What should a binder do with an arginine that lies among greasy side chains and acids? That is the puzzle posed by the target, HepT-like ribonuclease domain-containing protein, and the binder facing it is an antibody Fv. Every structure and binding effect discussed here, however plausible, is computed, not measured.

The target: MRGGDPGLYIELMAKAARDAIIFVEGLSDQDFLIDEKTQHAVSMCLIVIGENAKRLFAVAPDAMRGHDDIPWISMARMRDRIAHGYEDLHMGVIWKTVRDDLPPLVKALETMLLSYPDPESSTHDRA
The starting binder, VH then VL: VH: QVQLQQPGTDLVKPGASVKLSCKASGYTSTIDAFHWVKQRPGQGLEWIGNIDTLIISPNQNEKFKNKATLTVDKSSSTAYMHLSSLTSEDSAVYYCAIEAGLITYWGQGTTLTVSS VL: DIVMTQSQKFMSTSVGDRVSVTCKASQNQDLFVAWYQQKPGQSPKALIYSVTKLSSGVPDRFTGSGSGTDFTLTISDVQSEDLTEYFCEQLNPLDTTFGGGTKLEIK

The predicted pose of the binder on its target:
Amino acid sequence: MRGGDPGLYIELMAKAARDAIIFVEGLSDQDFLIDEKTQHAVSMCLIVIGENAKRLFAVAPDAMRGHDDIPWISMARMRDRIAHGYEDLHMGVIWKTVRDDLPPLVKALETMLLSYPDPESSTHDRA
Amino acid sequence: QVQLQQPGTDLVKPGASVKLSCKASGYTSTIDAFHWVKQRPGQGLEWIGNIDTLIISPNQNEKFKNKATLTVDKSSSTAYMHLSSLTSEDSAVYYCAIEAGLITYWGQGTTLTVSS
Amino acid sequence: DIVMTQSQKFMSTSVGDRVSVTCKASQNQDLFVAWYQQKPGQSPKALIYSVTKLSSGVPDRFTGSGSGTDFTLTISDVQSEDLTEYFCEQLNPLDTTFGGGTKLEIK
Repeated sequence: MRGGDPGLYIELMAKAARDAIIFVEGLSDQDFLIDEKTQHAVSMCLIVIGENAKRLFAVAPDAMRGHDDIPWISMARMRDRIAHGYEDLHMGVIWKTVRDDLPPLVKALETMLLSYPDPESSTHDRA
Repeated sequence: QVQLQQPGTDLVKPGASVKLSCKASGYTSTIDAFHWVKQRPGQGLEWIGNIDTLIISPNQNEKFKNKATLTVDKSSSTAYMHLSSLTSEDSAVYYCAIEAGLITYWGQGTTLTVSS
Repeated sequence: DIVMTQSQKFMSTSVGDRVSVTCKASQNQDLFVAWYQQKPGQSPKALIYSVTKLSSGVPDRFTGSGSGTDFTLTISDVQSEDLTEYFCEQLNPLDTTFGGGTKLEIK
């Protein structure tokens, strides 16, 4: 497995965000609040987003400069908030994140990926 | 160009409560978090807590858990800190700060005086 | 609960000198360390972020370094306006803490 591949980490974040959006398709907020299975699936997507933001920061912090429409620190904190405080989070907060914040995040990540069109070329970059 | 607008001073009586505000403007980056920091005269900086804008839930220094309540209005980019049961130990400058684009920007602070 | 310790509260220096302000973390973690300058009656001004990165508009006589638990702000060719107070800060995903500060004074 190649280590320190910024393009891979960005792609994994975008995929997890798209998956979370798909998982809530057709649901109302009331549907989501009683759907524990979907709550867990979406929460795992948010953890994946945050974990890969942490990985990107560790290997290529300069790659994050110039992409200031992406809330990098908040994404990294999101992982820890969910992983360590899940029982204290109201699912309405998770719902709002998925519905309001993930769609623009997907667009921003996909735009950023245009700078990483080939995972092989990304393995030659050292952060 | 980034500006954090805080009221300059506030004078309150012991035992009262106060709500301090911090409005961010002029930023081009997405705001990650709002932070609040206390500084008493001649003393260092003491982090009170922050509130993230992605998962809106406060993280607070344990010393301030029962003193400060942090909220944010994302639509107006305005953070609020409610301080309760004020004593003379609460007299300080209270800075807000934002994280945006991996950079922290500071307001000019609100000087709170708690005096009988 | 990461404590940031600036062991020297005061340091004496002269204009033109090179001086180093140190900050020690209580734990070795992946720390985001920043350095701030604060002049009397003013808010903190960011100098260094991400341990080594110079903030916009900050003169290149300021440099940041360090790893693990030991971090340093170095000022080369000290100017009279640099004779003020400096704070380190750690930003970790769960909390933020500041060092106690180091005041640079004229020798």

Residues are numbered straight along each chain as shown. The arginine is Arg77 of the target, and at the start VH Asp52 and Glu99 both form salt bridges with it. Nearby, VH Leu102 and VL Phe32 pack on the target's Phe57, and VH Ser29 and Thr30 hydrogen-bond with Asp68. Each design below is compared with the parent, the best so far.

Take VH P58Q in CDR-H2 with VL N92D in CDR-L3. Pro58 only grazes the target's Arg81, and Asn92 only grazes Arg77. What would you expect the pair to do to the strength of binding, if anything? Probably weaken it, so the parent stays. No reliable pose emerges for the new side chains. An acid near Arg77 sounds attractive on charge alone, so the contacts leave this result unexplained.

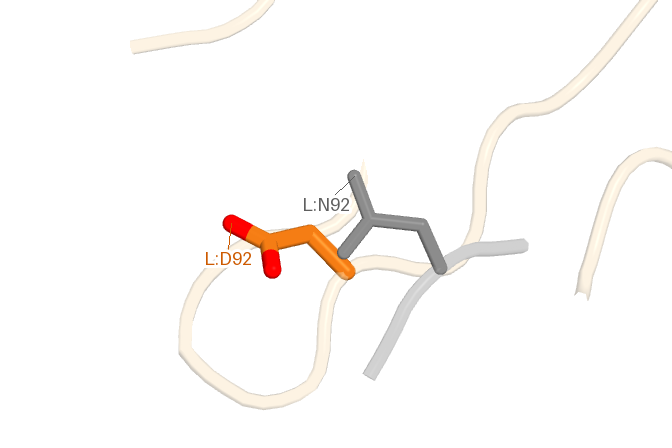
VL N92D, with the old side chain in gray and the new one in orange; no target residue, which would be blue, is close enough to be drawn. Dashes in these pictures mark polar contacts in a single prediction; some don't hold up in repeat predictions, and the text doesn't count them.

Now VH S57Q in CDR-H2 joins VL L91Q in CDR-L3. Ser57 hydrogen-bonds to the target's Arg81, while Leu91 lightly touches Arg77. Are these replacements expected to be affinity-enhancing or affinity-reducing? Expected to be strongly reducing; the parent stands. The new contacts can't be read with confidence. Perhaps the bulkier glutamine sits poorly where a small serine did, but the two changes can't be separated.

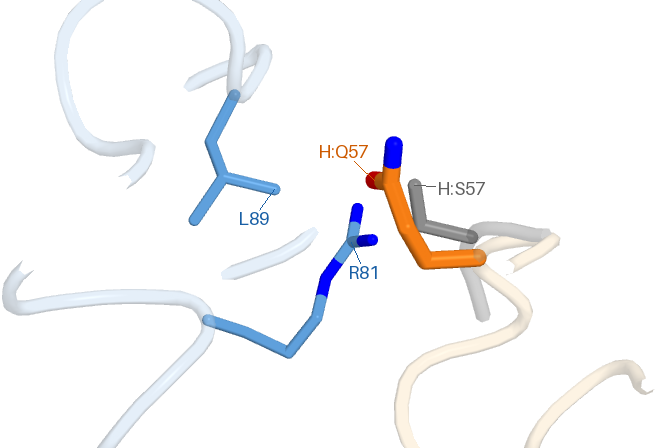
VH S57Q laid onto the parent's pose, near the target's Arg81 and Leu89.

Next, VH P58A comes with VL Y49F. Pro58 still only brushes Arg81, but Tyr49, a framework residue beside CDR-L2, hydrogen-bonds to the target's Arg65. What is the impact on binding strength? A large predicted decrease, and the parent is kept. The model gives no trustworthy new pose, but phenylalanine lacks the hydroxyl that tyrosine offers Arg65, which may be part of the loss.

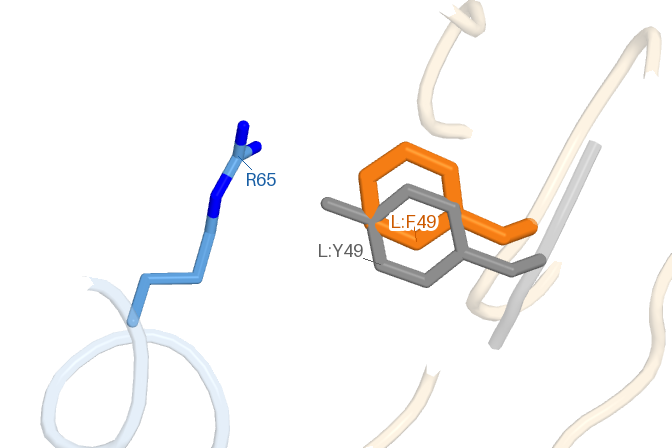
VL Y49F laid onto the parent's pose, beside the target's Arg65.

Consider VH D32T in CDR-H1 and VL F32D in CDR-L1. VH Asp32 packs on the target's Pro71, Ile73 and Ser74 and hydrogen-bonds to the backbone of Ile73; VL Phe32 packs on Phe57. Does the pair bring about stronger binding than the parent's? No, binding is predicted to weaken greatly, and the parent remains. The new placements are uncertain. A likely contributor is the charged aspartate, a poor substitute for an aromatic ring against Phe57.

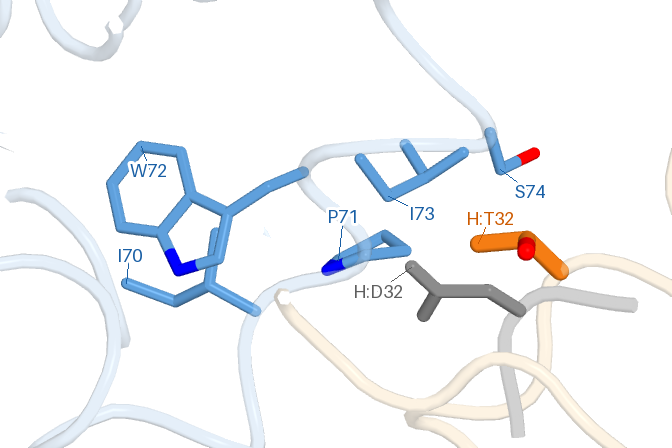
VH D32T near the target's Ile70, Pro71, Trp72, Ile73 and Ser74.

What about VH L102S in CDR-H3 with VL F32L in CDR-L1? Leu102 packs on the target's Phe57 and Ile73, and Phe32 shares Phe57. Is the pair likely to hurt the interaction? Yes, it likely hurts it badly, and the parent carries on. No dependable contacts can be listed for the new residues. Together they offer Phe57 less greasy surface, a plausible reason, though neither can be blamed alone.

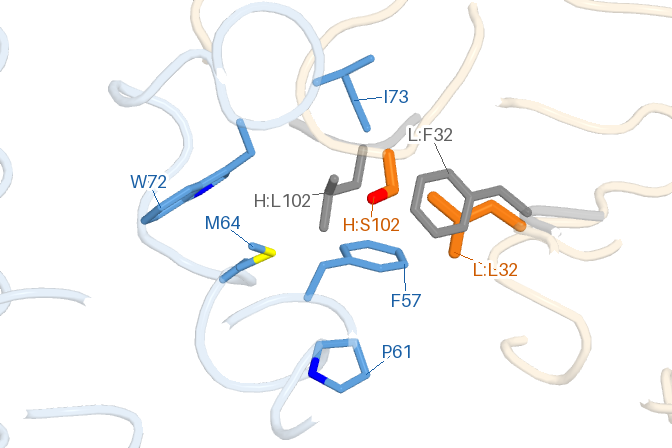
VH L102S and VL F32L laid onto the parent's pose, around the target's Phe57, Pro61, Met64, Trp72 and Ile73.

Turn to VH S29Q in CDR-H1 with VL L91F in CDR-L3. Ser29 packs on and hydrogen-bonds to the target's Asp68; Leu91 just reaches Arg77. Helps, hurts or neutral? Hurts, by a wide predicted margin, so the parent is unchanged. The modelled pose is too unsure to interpret. Glutamine can also hydrogen-bond, so lost polarity is no ready explanation.

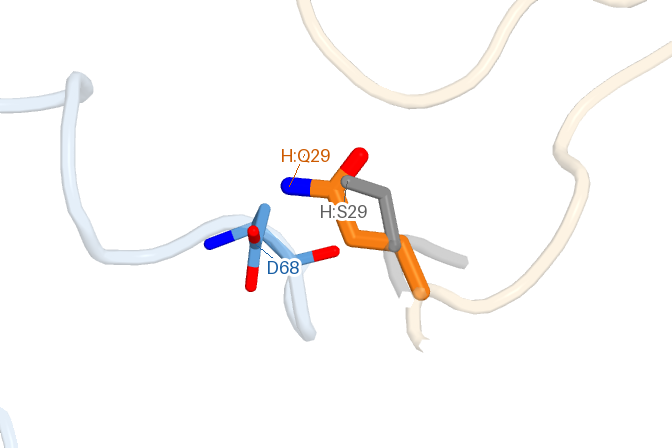
VH S29Q laid onto the parent's pose, beside the target's Asp68.

Suppose VH I31F in CDR-H1 arrives with VH S57T in CDR-H2. Ile31 has no steady contact with the target, and Ser57 hydrogen-bonds to Arg81. What would you expect of binding strength? The pair probably strengthens it, and this design becomes the parent. The pose shifts: Phe31 packs on the target's Pro71, Ser74, Met75, Met78, Thr97 and Asp101, and its backbone hydrogen-bonds to Ser74. Thr57 reaches Arg81 through its backbone. VL Tyr49 now bonds to Asp68, while VH Ser29 and Thr30 let go of that residue. The broad greasy ring probably suits the methionines, though the credit is shared.

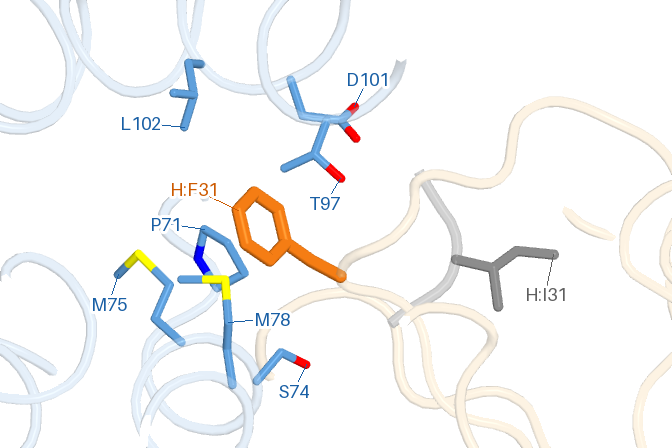
VH I31F in the new pose, with the old binder laid onto it, among the target's Pro71, Ser74, Met75, Met78, Thr97, Asp101 and Leu102.

With that parent, try VH Y27F in CDR-H1 and VL F32S in CDR-L1. Tyr27 barely meets the target's Asp101; Phe32 now packs on Phe57, Met64, Arg65 and Ile73. Enhancing or reducing? Expected to be strongly reducing, and the parent holds. The new arrangement isn't resolved reliably. Serine is small and polar, so it probably can't replace the ring's greasy contact, but Y27F may contribute too.

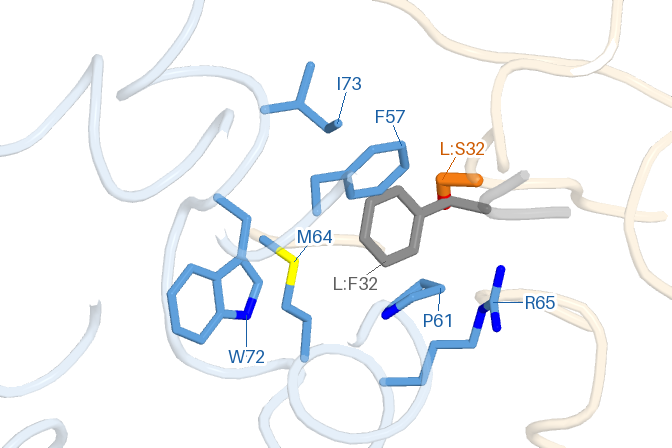
VL F32S near the target's Phe57, Pro61, Met64, Arg65, Trp72 and Ile73.

Here VH I55F in CDR-H2 pairs with VH L102S in CDR-H3. In the shifted pose, Ile55 packs on the target's Arg81 and Leu89, and Leu102 on Asp68. What is the impact? Binding strength is predicted to increase, and the design becomes the parent. Phe55 packs on Met78, Arg81, Ile82, Asp88 and Leu89. Ser102 hydrogen-bonds to the backbone of Ile70 and shares a backbone-to-backbone bond with Asp68. Size at 55 and polarity at 102 plausibly both help. L102S also appeared in a losing pair, so its effect may depend on pose and partner.

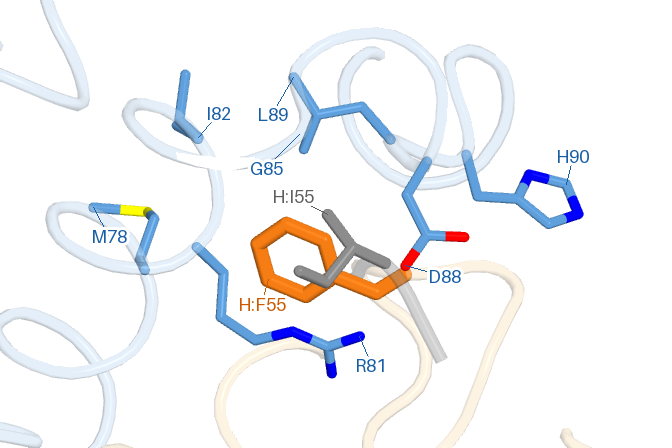
VH I55F against the target's Met78, Arg81, Ile82, Gly85, Asp88, Leu89 and His90.

VH T53P in CDR-H2 now meets VL F32W in CDR-L1. Thr53 packs on the target's Val93, and Phe32 on Phe57, Trp72 and Ile73. Does stronger binding result? Yes, by prediction, and this is the new parent. Trp32 keeps those three contacts and adds Met64; Pro53 merely skims His90 and Val93. The larger aromatic surface is the likelier source of the gain, but the pair doesn't prove it.

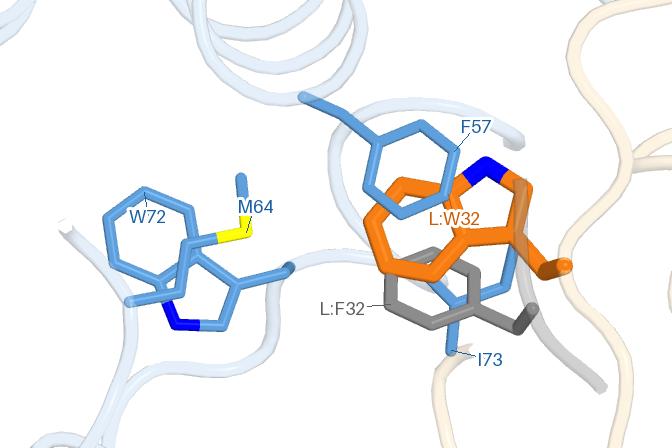
VL F32W with the target's Phe57, Met64, Trp72 and Ile73.

Look at VH T30V and F31R, neighbors in CDR-H1. Thr30 packs on the target's Val93 and hydrogen-bonds to Thr97 and Asp101; Phe31 holds the broad patch from Pro71 to Asp101. Is the pair likely to hurt the interaction? Yes, severely, by prediction, so the parent stays. Arg31 does gain a salt bridge with Asp101, but loses Ser74, Met75, Met78 and Thr97. Val30, lacking a hydroxyl, only grazes its neighbors. One new charge pair probably doesn't repay those losses.

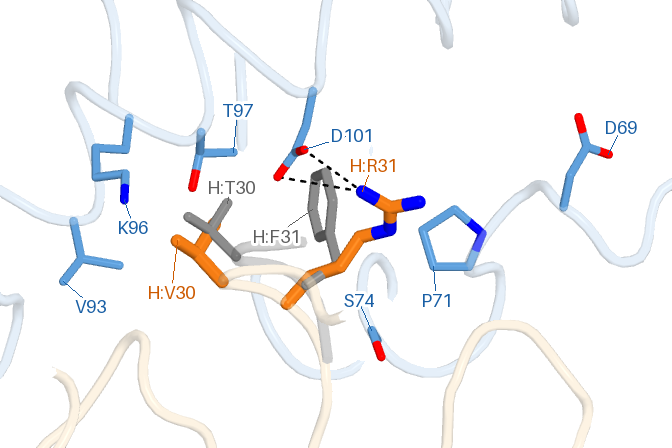
VH T30V and F31R near the target's Asp69, Pro71, Ser74, Val93, Lys96, Thr97 and Asp101.

A single replacement follows: VL K53L in CDR-L2, where Lys53 packs on the target's Arg65. Helps, hurts or neutral? Helps, by prediction, and it becomes the parent. Leu53 packs on both Met64 and Arg65, and nearby VL Ser50 and Val51 now pack on Phe57. Removing a positive charge beside Arg65 while adding a greasy side chain near Met64 is a sensible explanation, and here no partner shares the credit.

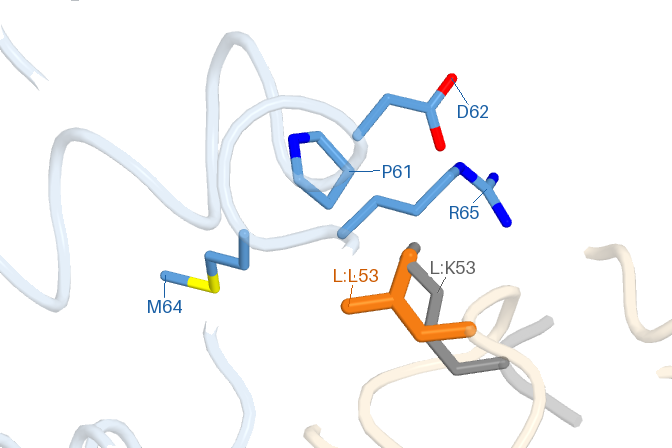
VL K53L near the target's Pro61, Asp62, Met64 and Arg65.

One position along, VL L54Y replaces a leucine that scarcely touches Arg65. What would you expect it to do, if anything? Probably nothing, and the parent is retained. Tyr54 packs on Arg65, but Ser50 and Val51 lose their packing on Phe57. The gain and the losses may roughly cancel.

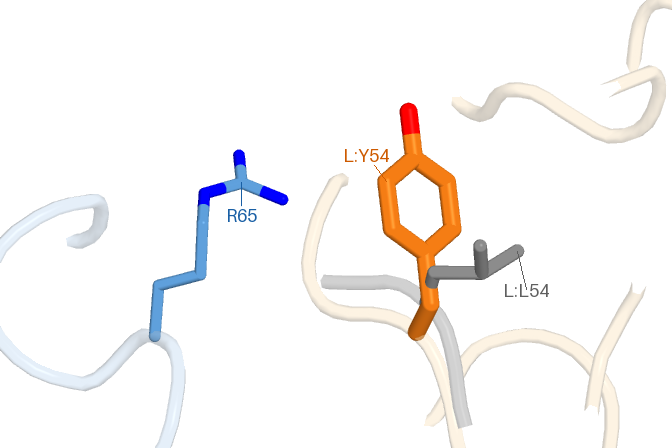
VL L54Y beside the target's Arg65.

Finally, VL L31M in CDR-L1 accompanies VL Y49H. Leu31 skims the target's Phe57, and Tyr49 packs on Asp68. Enhancing or reducing? Expected to be neither, so the parent stays. Met31 still skims Phe57; His49 packs on Asp68 and adds a hydrogen bond. Both are modest changes in contact, which fits a level result.

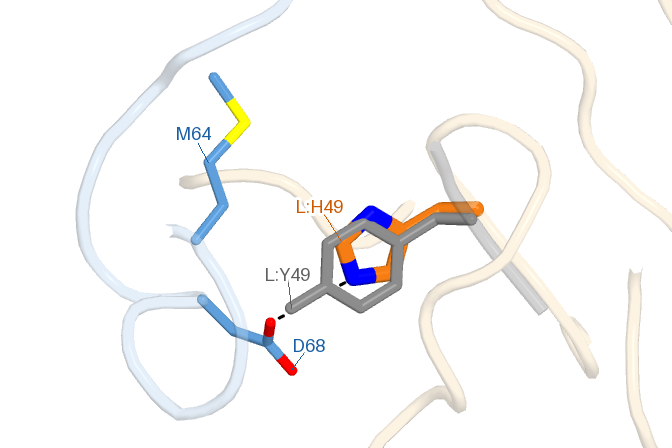
VL Y49H near the target's Met64 and Asp68.

The overall best is therefore the design that gained VL K53L, predicted to bind far better than the start. It also carries VH I31F, T53P, I55F, S57T and L102S, and VL F32W.

The best design, VH then VL: VH: QVQLQQPGTDLVKPGASVKLSCKASGYTSTFDAFHWVKQRPGQGLEWIGNIDPLFITPNQNEKFKNKATLTVDKSSSTAYMHLSSLTSEDSAVYYCAIEAGSITYWGQGTTLTVSS VL: DIVMTQSQKFMSTSVGDRVSVTCKASQNQDLWVAWYQQKPGQSPKALIYSVTLLSSGVPDRFTGSGSGTDFTLTISDVQSEDLTEYFCEQLNPLDTTFGGGTKLEIK

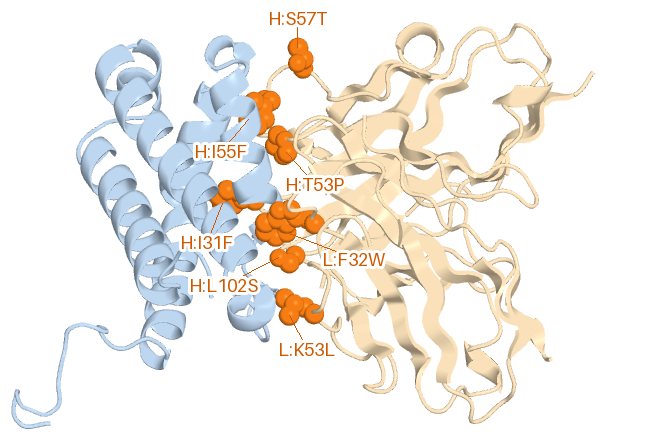
The whole complex, target pale blue and binder pale orange, with side chains that differ from the start as orange spheres.

So what does this target want? At VL 32 the predictions favor a large aromatic: tryptophan appears in a gain, while aspartate, leucine and serine all appear in heavy losses, though always with partners. At VH 31 and 55 they favor phenylalanine, over the target's Met78 and its surroundings; avoid arginine at 31, even with Asp101 in reach. Keep VH Thr30 for its hydrogen bonds to Thr97 and Asp101. VL 53 wants a greasy leucine, the clearest lesson because it was tested alone. VL 49 seems to need a polar group, since tyrosine and histidine serve equally but phenylalanine sits in a losing pair. Serine at VH 102 suits the shifted pose, not necessarily the original one. And Arg77? In the best design VH Glu99 still holds it by a salt bridge, a sensible acid to keep, though no replacement tests it.